# Designing a minibinder against a DUF6984 domain-containing protein

The target is a DUF6984 domain-containing protein from Burkholderiaceae.

Target sequence: MIQILAEERKKLLRRMGELGNFPSIKLVLDENLIVEDLNDGGMGSFKIILPLEYQGKNTGQSAIDVVSEDVDGVMLIASLFLNERGFPCEVDIWKVDFSTLVRLPTTWELANFPRFPGSGTGENSC

Starting binder: QAKIRDPKKFERAIELIKKFKDSGNDEALRALREEVEYALENASEEFKEILESMIEFLDELLQ

Computed backbone of the complex, before any changes:
Amino acid sequence: MIQILAEERKKLLRRMGELGNFPSIKLVLDENLIVEDLNDGGMGSFKIILPLEYQGKNTGQSAIDVVSEDVDGVMLIASLFLNERGFPCEVDIWKVDFSTLVRLPTTWELANFPRFPGSGTGENSC
Amino acid sequence: QAKIRDPKKFERAIELIKKFKDSGNDEALRALREEVEYALENASEEFKEILESMIEFLDELLQ
Repeated sequence: MIQILAEERKKLLRRMGELGNFPSIKLVLDENLIVEDLNDGGMGSFKIILPLEYQGKNTGQSAIDVVSEDVDGVMLIASLFLNERGFPCEVDIWKVDFSTLVRLPTTWELANFPRFPGSGTGENSC
Repeated sequence: QAKIRDPKKFERAIELIKKFKDSGNDEALRALREEVEYALENASEEFKEILESMIEFLDELLQ
């Protein structure tokens, strides 16, 4: 499905740009971006259809990975792919049980420290 | 084939796991293993083999 970039997807891109220091994301988010849903079993992955001047080949390697959880408590990992010109071209979302995404979360952190079930980082125990 | 609707999804999950190992983040790998193990307990039949393969791979990396 080709559609305008929804607000929750824009928040995800913005967060990845902040955490990874990718100023190219802020630049393209000033545009009315078009996205295409990927057929990934409903996990919410999408391709970014950039204006022609920004288009380029997908590098195939994630530039940054961020973690959150779905409303059912299952871990989500989102990975940003840049093209060879350094512009965002794809977001891959992996729900780790491979089930369909229920709701895309609005908060994301670097995947270097994914959620630890029962680890007691304080806030999760409340 | 119908059991795996996007085989590239599995490949990217494996590449991500390798990325965690290469960065030395074994805590992240252990946390992910727990999540995958929980997912396996509740998985539909179509995903059980993938999740079992993932656990085996994670165990190899964490040995």

All structures and effects on binding described here are a prediction model's presumably reasonable estimates, not measurements.

## The first helix and its neighbours

The first mutant, Lys9→Tyr + Arg30→Glu + Met54→Thr, left predicted affinity about level with that of the parent, the starting binder. Lys9, on helix 1, had formed salt bridges with target Asp40 and Asp92 and hydrogen bonds to Ser45 and the Ile93 backbone. Tyrosine gave these up, lying against target Asp40 and bonding to the Asn39 backbone. Thr54 kept target Trp94 but lost Phe98, and position 30 made no lasting contact. The contacts do not explain why these losses cost so little. The parent was retained.

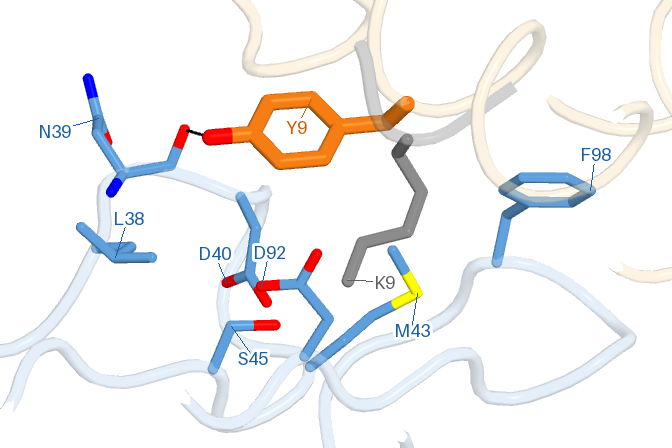
Lys9→Tyr near target Asn39, Asp40 and Asp92, with the old side chain gray, the new one orange and target residues blue. Here and below, any dashes link polar atoms that lie close in one sampled model; the discussion ignores those that don't recur across predictions.

With Asp6→Ser + Leu16→Val + Leu32→Phe, the modelled interaction got weaker. The shorter Val16 still met target Ile77 and Trp94 but no longer reached Asp65. On helix 2, Phe32 exchanged target Trp94 and Val96 for Met75 and Ile77, while Ser6 only grazed target Asn39. A poorer hydrophobic fit may be responsible, and the mutant was discarded.

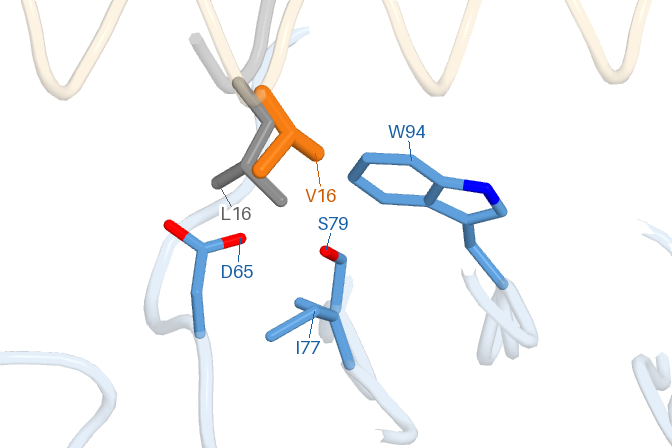
Leu16→Val with target Asp65, Ile77 and Trp94.

Asn25→Asp + Glu34→Asp + Glu35→Lys had an essentially neutral predicted effect and was not kept. Lys35, on helix 2, preserved the contact with target Met75 and added a salt bridge to Glu69. Position 25 remained marginal, and position 34 did not engage the target. An added charge pair need not pay, since exposed charges are already well satisfied by water.

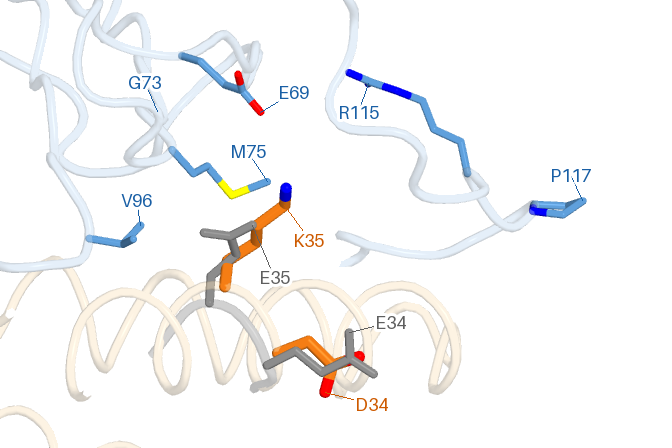
Glu35→Lys and Glu34→Asp with target Glu69, Met75 and Val96.

Predicted affinity decreased with Lys19→Val + Phe47→Asp, so the parent stood. Valine could reproduce neither Lys19's hydrogen bonds to target Ser62 nor its salt bridge to Asp65. In the loop before helix 3, Asp47 lost phenylalanine's contact with target Phe98, and binder Ile50 also left that ring. Either replacement could account for the decline.

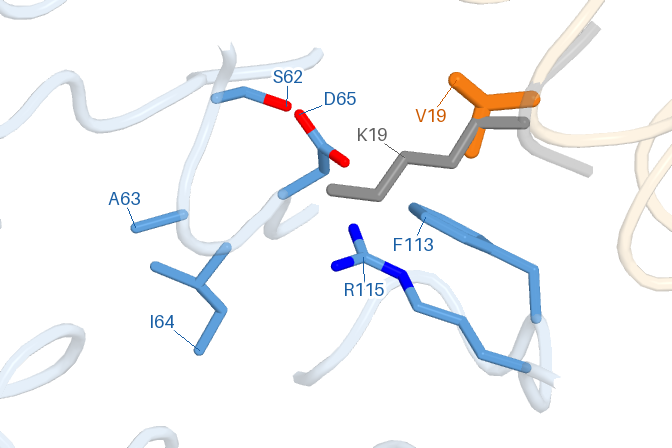
Lys19→Val with target Ser62, Asp65 and Arg115.

Ala13→Tyr + Phe20→Arg was expected to hurt severely and was rejected. The model could not place this binder reliably, so its contacts cannot be read. In the parent, Ala13 sat against target Trp94 and Phe20 against Ala111. Tyrosine may have been too large for an alanine's space, though the new charge at position 20 could also have contributed.

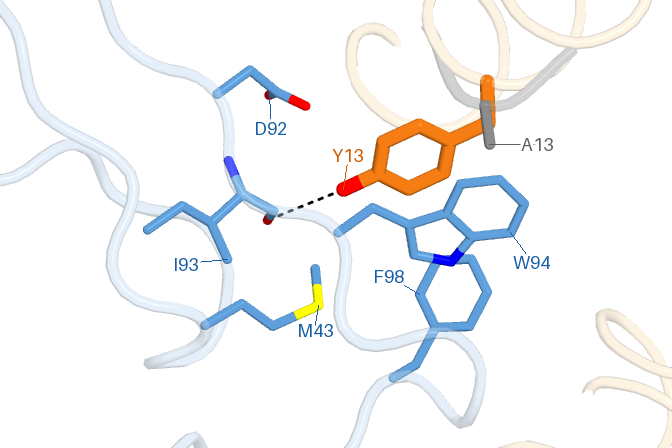
Ala13→Tyr with target Met43, Trp94 and Phe98.

## The third helix

The modelled interaction got stronger with Arg5→Tyr + Ile50→Glu + Met54→Ile, which became the parent. Ile54 retained methionine's contacts with target Trp94 and Phe98, and Glu50 still lay against Phe98. Tyr5 only brushed target Gly41, while binder Ala31 gained a contact with target Phe113. Isoleucine is less flexible than methionine and may suit the aromatic surface better, but no replacement here can be credited alone.

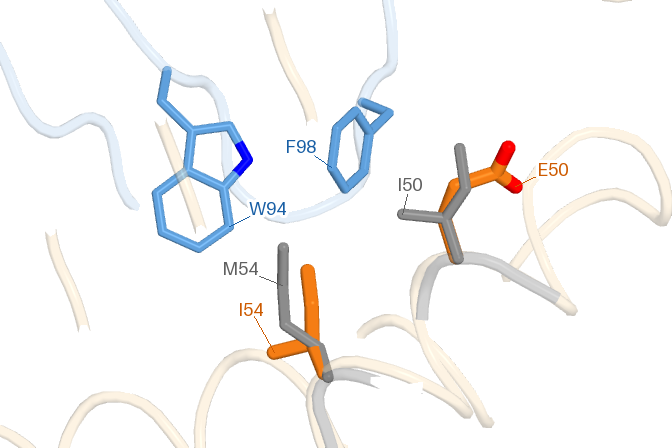
Met54→Ile and Ile50→Glu with target Trp94 and Phe98.

## The charged face of the first helix

Predicted affinity decreased sharply for Lys9→Asn + Arg12→Asn + Ile54→Met. Arg12 had lain against target Phe81 and formed salt bridges with Glu90 and Asp92. The short, neutral asparagines offered only hydrogen bonds, Asn9 to the target's Asp40 backbone and Asn12 to its Asp92. Met54 kept the same partners as isoleucine. Leaving the acidic patch without its positive charges was the likeliest cause, and the parent was unchanged.

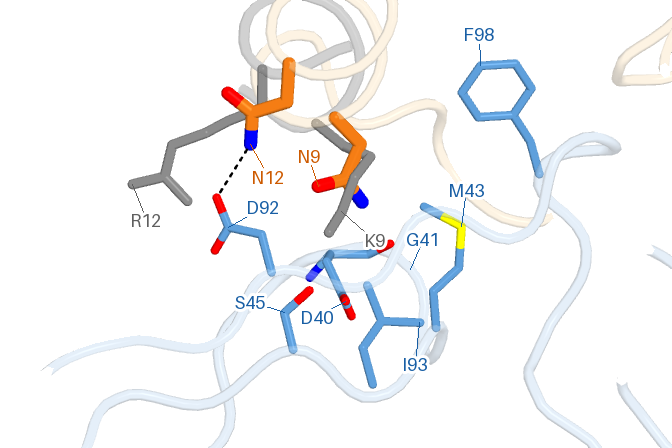
Lys9→Asn and Arg12→Asn with target Asp40, Ser45 and Asp92.

Arg12→Asn + Lys19→Tyr had a strongly negative predicted effect and was dropped. Asn12 bonded to target Ser119, while Tyr19 left target Ser62 and Asp65 for Arg115, Phe116 and Pro117. Several other binder residues changed partners, suggesting a shifted fit. The new contacts apparently could not make up for the lost salt bridges.

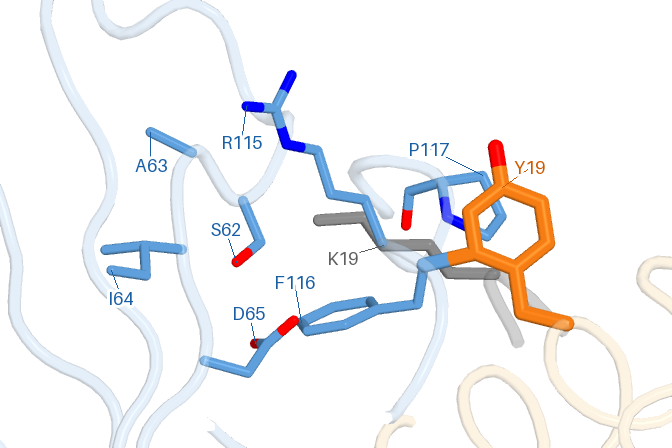
Lys19→Tyr with target Ser62, Asp65, Arg115, Phe116 and Pro117.

The next mutant, Arg12→His + Phe20→Ile + Glu50→Tyr, weakened the modelled interaction and was set aside. His12 hydrogen-bonded to target Asp92 but lost Glu90 and Phe81, consistent with a shorter, mostly uncharged side chain. Ile20 lost target Ala111, whereas Tyr50 preserved the contact with Phe98.

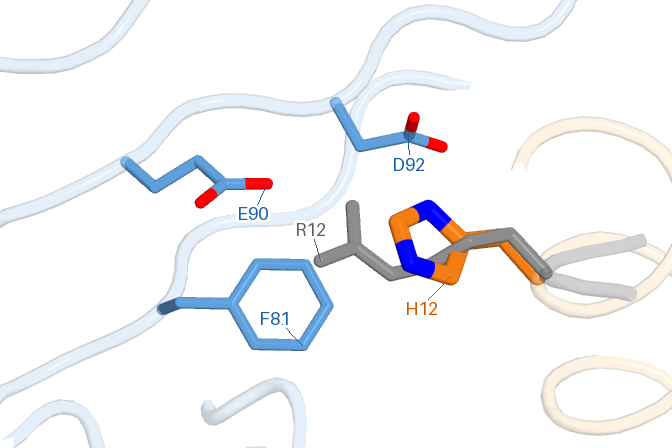
Arg12→His with target Phe81, Glu90 and Asp92.

For Lys9→Tyr + Phe10→Trp + Phe20→Leu, predicted affinity decreased greatly, and the parent remained. Tyr9 again abandoned lysine's polar network, this time without bonding to target Asn39. Trp10 made fuller contact with target Phe98, but Glu50 lost that ring, and Leu20 scarcely reached target Ala111. Because Tyr9 had been tolerated in the first mutant, the accompanying replacements or the different parent probably mattered.

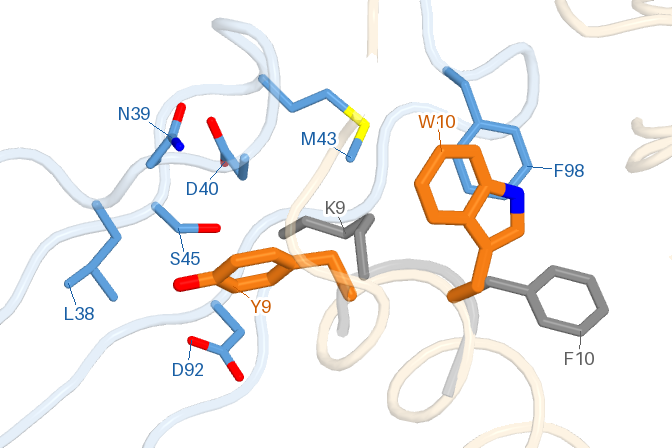
Lys9→Tyr and Phe10→Trp with target Asn39, Asp40, Asp92 and Phe98.

## The N-terminal loop and the rim

The single replacement Tyr5→Lys increased predicted affinity and was carried forward. Tyrosine had only skimmed target Gly41, and lysine made no persistent contact, so direct contacts do not explain the gain. Lysine may simply suit an exposed loop better, or feel a distant attraction to the target's acidic residues.

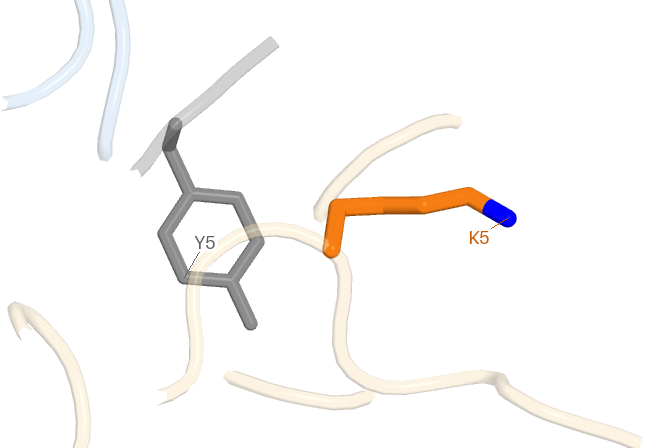
Tyr5→Lys, with the old binder laid onto the new pose and no target residue close enough to be drawn.

Asp6→His + Glu27→Ala had a positive predicted effect and gave the next parent. Asp6 had been at the fringe of target Asp40, a like charge, whereas His6 rested against Phe98. On helix 2, Glu27 had made no lasting contact, and alanine lightly touched target Phe113 and Phe116. Both replacements removed negative charge, which may suit this surface, but their contributions were not separated.

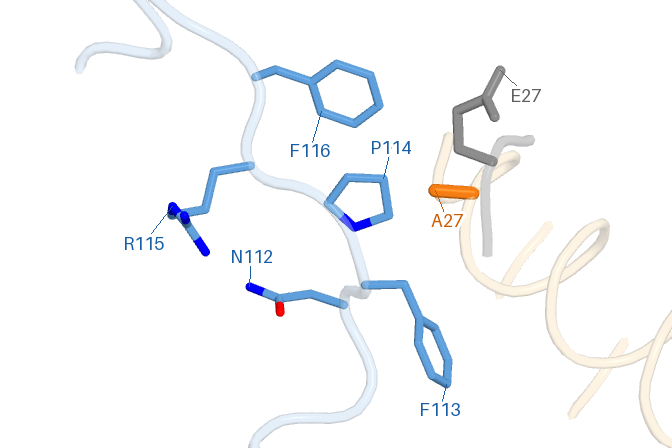
Glu27→Ala with target Phe113, Arg115 and Phe116.

## Around target Phe98 and Phe113

Lys3→Asn + Leu51→Thr was expected to hurt and was not adopted. Position 3 had no stable contact in either form. On helix 3, Leu51 had fitted against target Asp97 and Phe98, which the smaller, more polar threonine only grazed. Binder His6, Phe10 and Val36 gained contacts, but the lost nonpolar cover plausibly outweighed them.

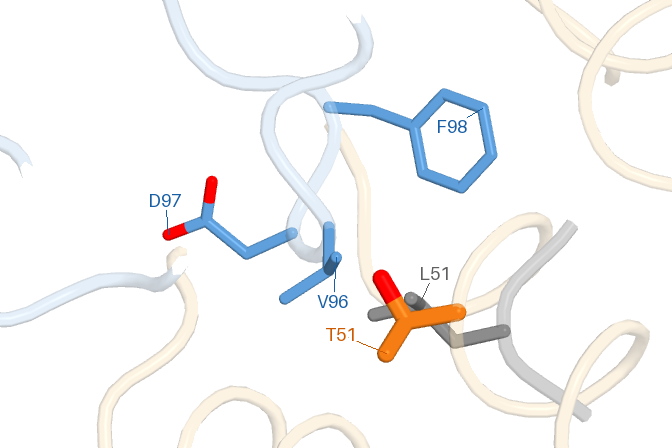
Leu51→Thr with target Val96, Asp97 and Phe98.

On its own, Phe47→His decreased predicted affinity, leaving the parent in place. Histidine still lay against target Phe98 and even added a hydrogen bond to its backbone. Together with the earlier aspartate mutant, this suggests that a nonpolar ring is worth more here than a polar group.

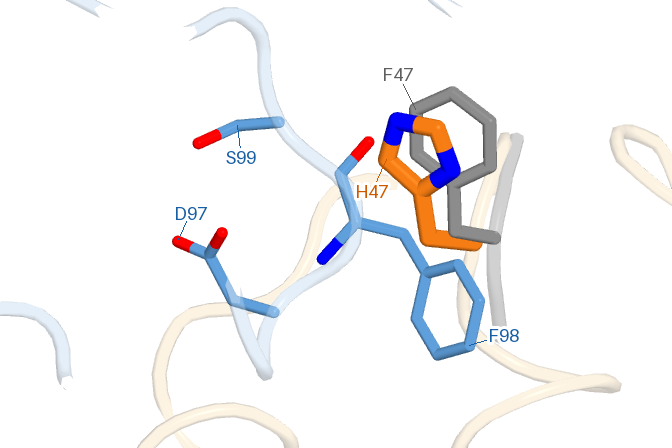
Phe47→His with target Asp97, Phe98 and Ser99.

Combining these as Lys3→Asn + Phe47→His + Leu51→Thr also made the modelled interaction weaker than the parent's. His47 touched target Phe98 and Ser99 and bonded to the Phe98 backbone. Thr51 bonded to the target's Asp97 backbone but lost leucine's close fit. Hydrogen bonds again seemed a poor exchange for hydrophobic contact, and the mutant was discarded.

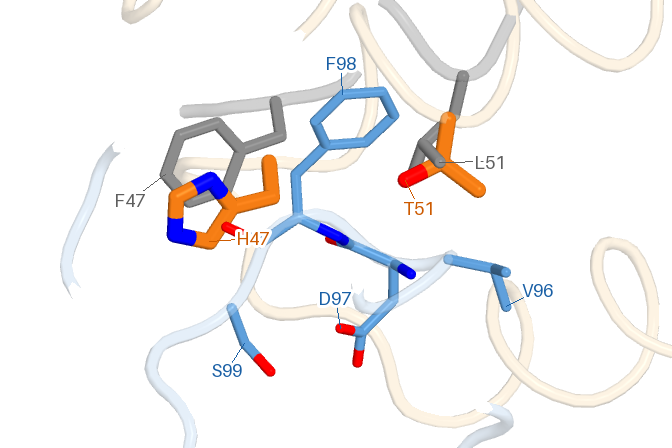
Phe47→His and Leu51→Thr with target Asp97, Phe98 and Ser99.

The predicted effect of Ala31→Ile + Ser44→Pro was negative, so neither was kept. Ile31, on helix 2, met target Phe113 just as alanine had, and loop position 44 stayed clear of the target. The contacts offer no clear cause, although isoleucine is less favorable in a helix and proline restricts the backbone.

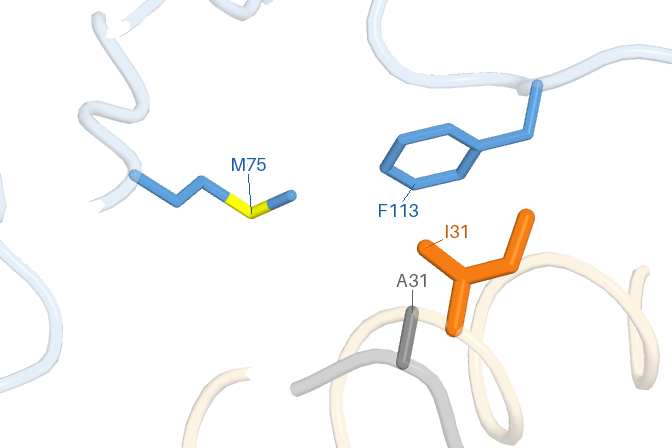
Ala31→Ile with target Met75 and Phe113.

Ser44→Pro + Leu51→Thr made the modelled interaction much weaker and was rejected. Pro44 now reached target Ser99, but Thr51 had only glancing contact with target Val96, Asp97 and Phe98. The decline exceeded that of the earlier Thr51 mutants, suggesting that a stiffened loop compounded the loss of leucine.

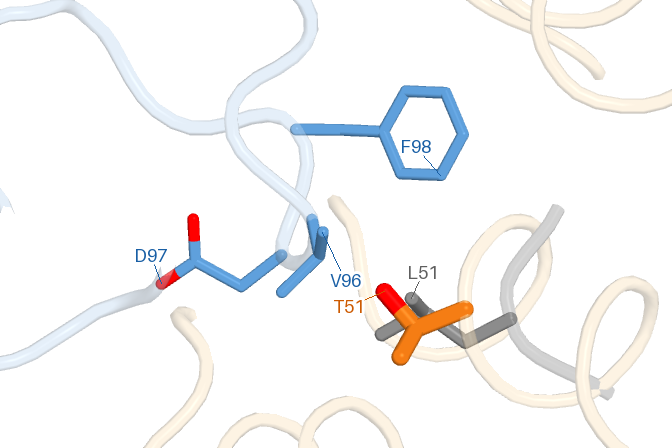
Leu51→Thr with target Val96, Asp97 and Phe98.

Predicted affinity decreased with Ala28→Ile + Phe47→His + Leu51→Thr, and the parent was retained. His47 and Thr51 repeated their hydrogen bonds to the target backbone. Ile28, on helix 2, contacted target Phe113 as alanine had, and its extra bulk did not rescue the polar pair.

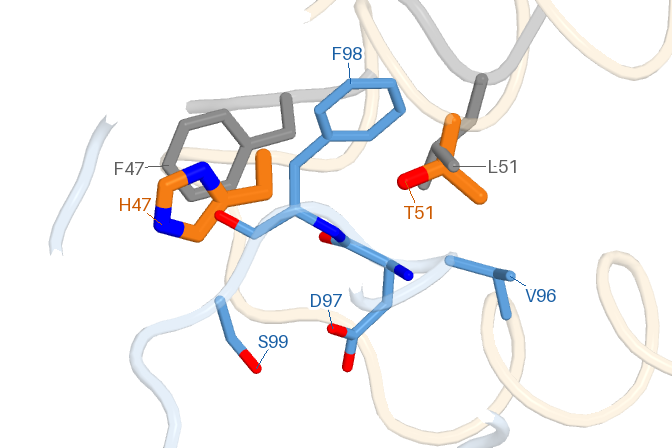
Phe47→His and Leu51→Thr with target Val96, Asp97, Phe98 and Ser99.

## Around target Trp94

Ala13→Gly + Leu32→Ile + Ala39→Val left the modelled interaction about unchanged and was not carried forward. Gly13 drew back from target Trp94, Ile32 kept Trp94 while trading Val96 for Ile77, and Val39 preserved the contact with target Asp97. Binder Leu16 lost target Trp94, but Phe10 and Phe20 gained contacts elsewhere, so the rearrangements may have cancelled out.

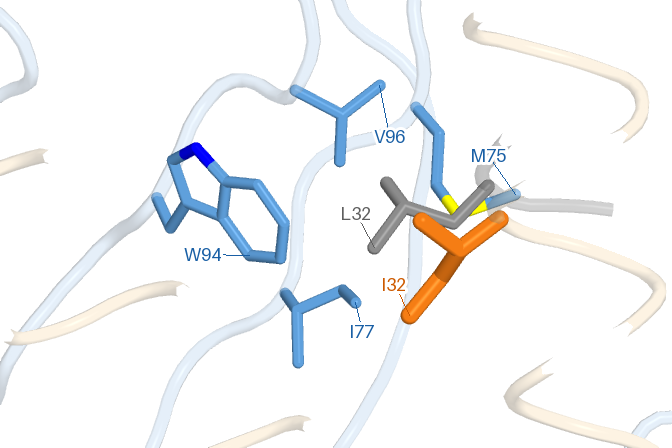
Leu32→Ile with target Ile77, Trp94 and Val96.

## What the target wants from a binder

The best design overall carried Arg5→Lys + Asp6→His + Glu27→Ala + Ile50→Glu + Met54→Ile. Its interface was modelled confidently, and its predicted affinity was far above that of the starting binder.

Final binder: QAKIKHPKKFERAIELIKKFKDSGNDAALRALREEVEYALENASEEFKEELESIIEFLDELLQ

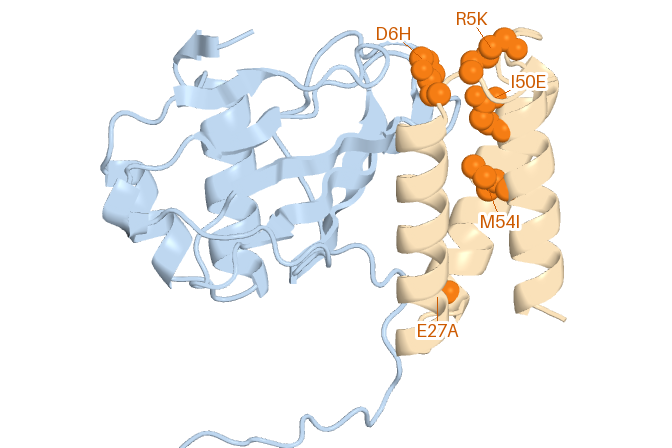
The whole final complex, with the target pale blue, the binder pale orange and the side chains that differ from the start as orange spheres.

The predictions favor long, positive side chains on helix 1: Arg12 for target Glu90 and Asp92, Lys19 for target Ser62 and Asp65, and Lys9 for target Asp40 and Asp92. Every mutant lacking Arg12 or Lys19 was predicted to bind more weakly, although each carried other replacements too. The case for Lys9 is less firm, because tyrosine was once tolerated.

They also favor nonpolar cover for target Trp94 and Phe98, supplied by a small residue at binder position 13 and by Leu16, Leu32, Phe47, Leu51 and Ile54. At the rim, they favor keeping binder Phe20 against target Ala111 and alanines at 28 and 31 against target Phe113. Lysine was preferred to tyrosine at position 5, and His6 with Ala27 to the original acidic pair.

The predictions argue against polar replacements at binder positions 47 and 51, even those that add hydrogen bonds, and against short or neutral residues at 12 and 19. On less direct evidence, they also disfavor a bulky residue at 13 and proline at 44.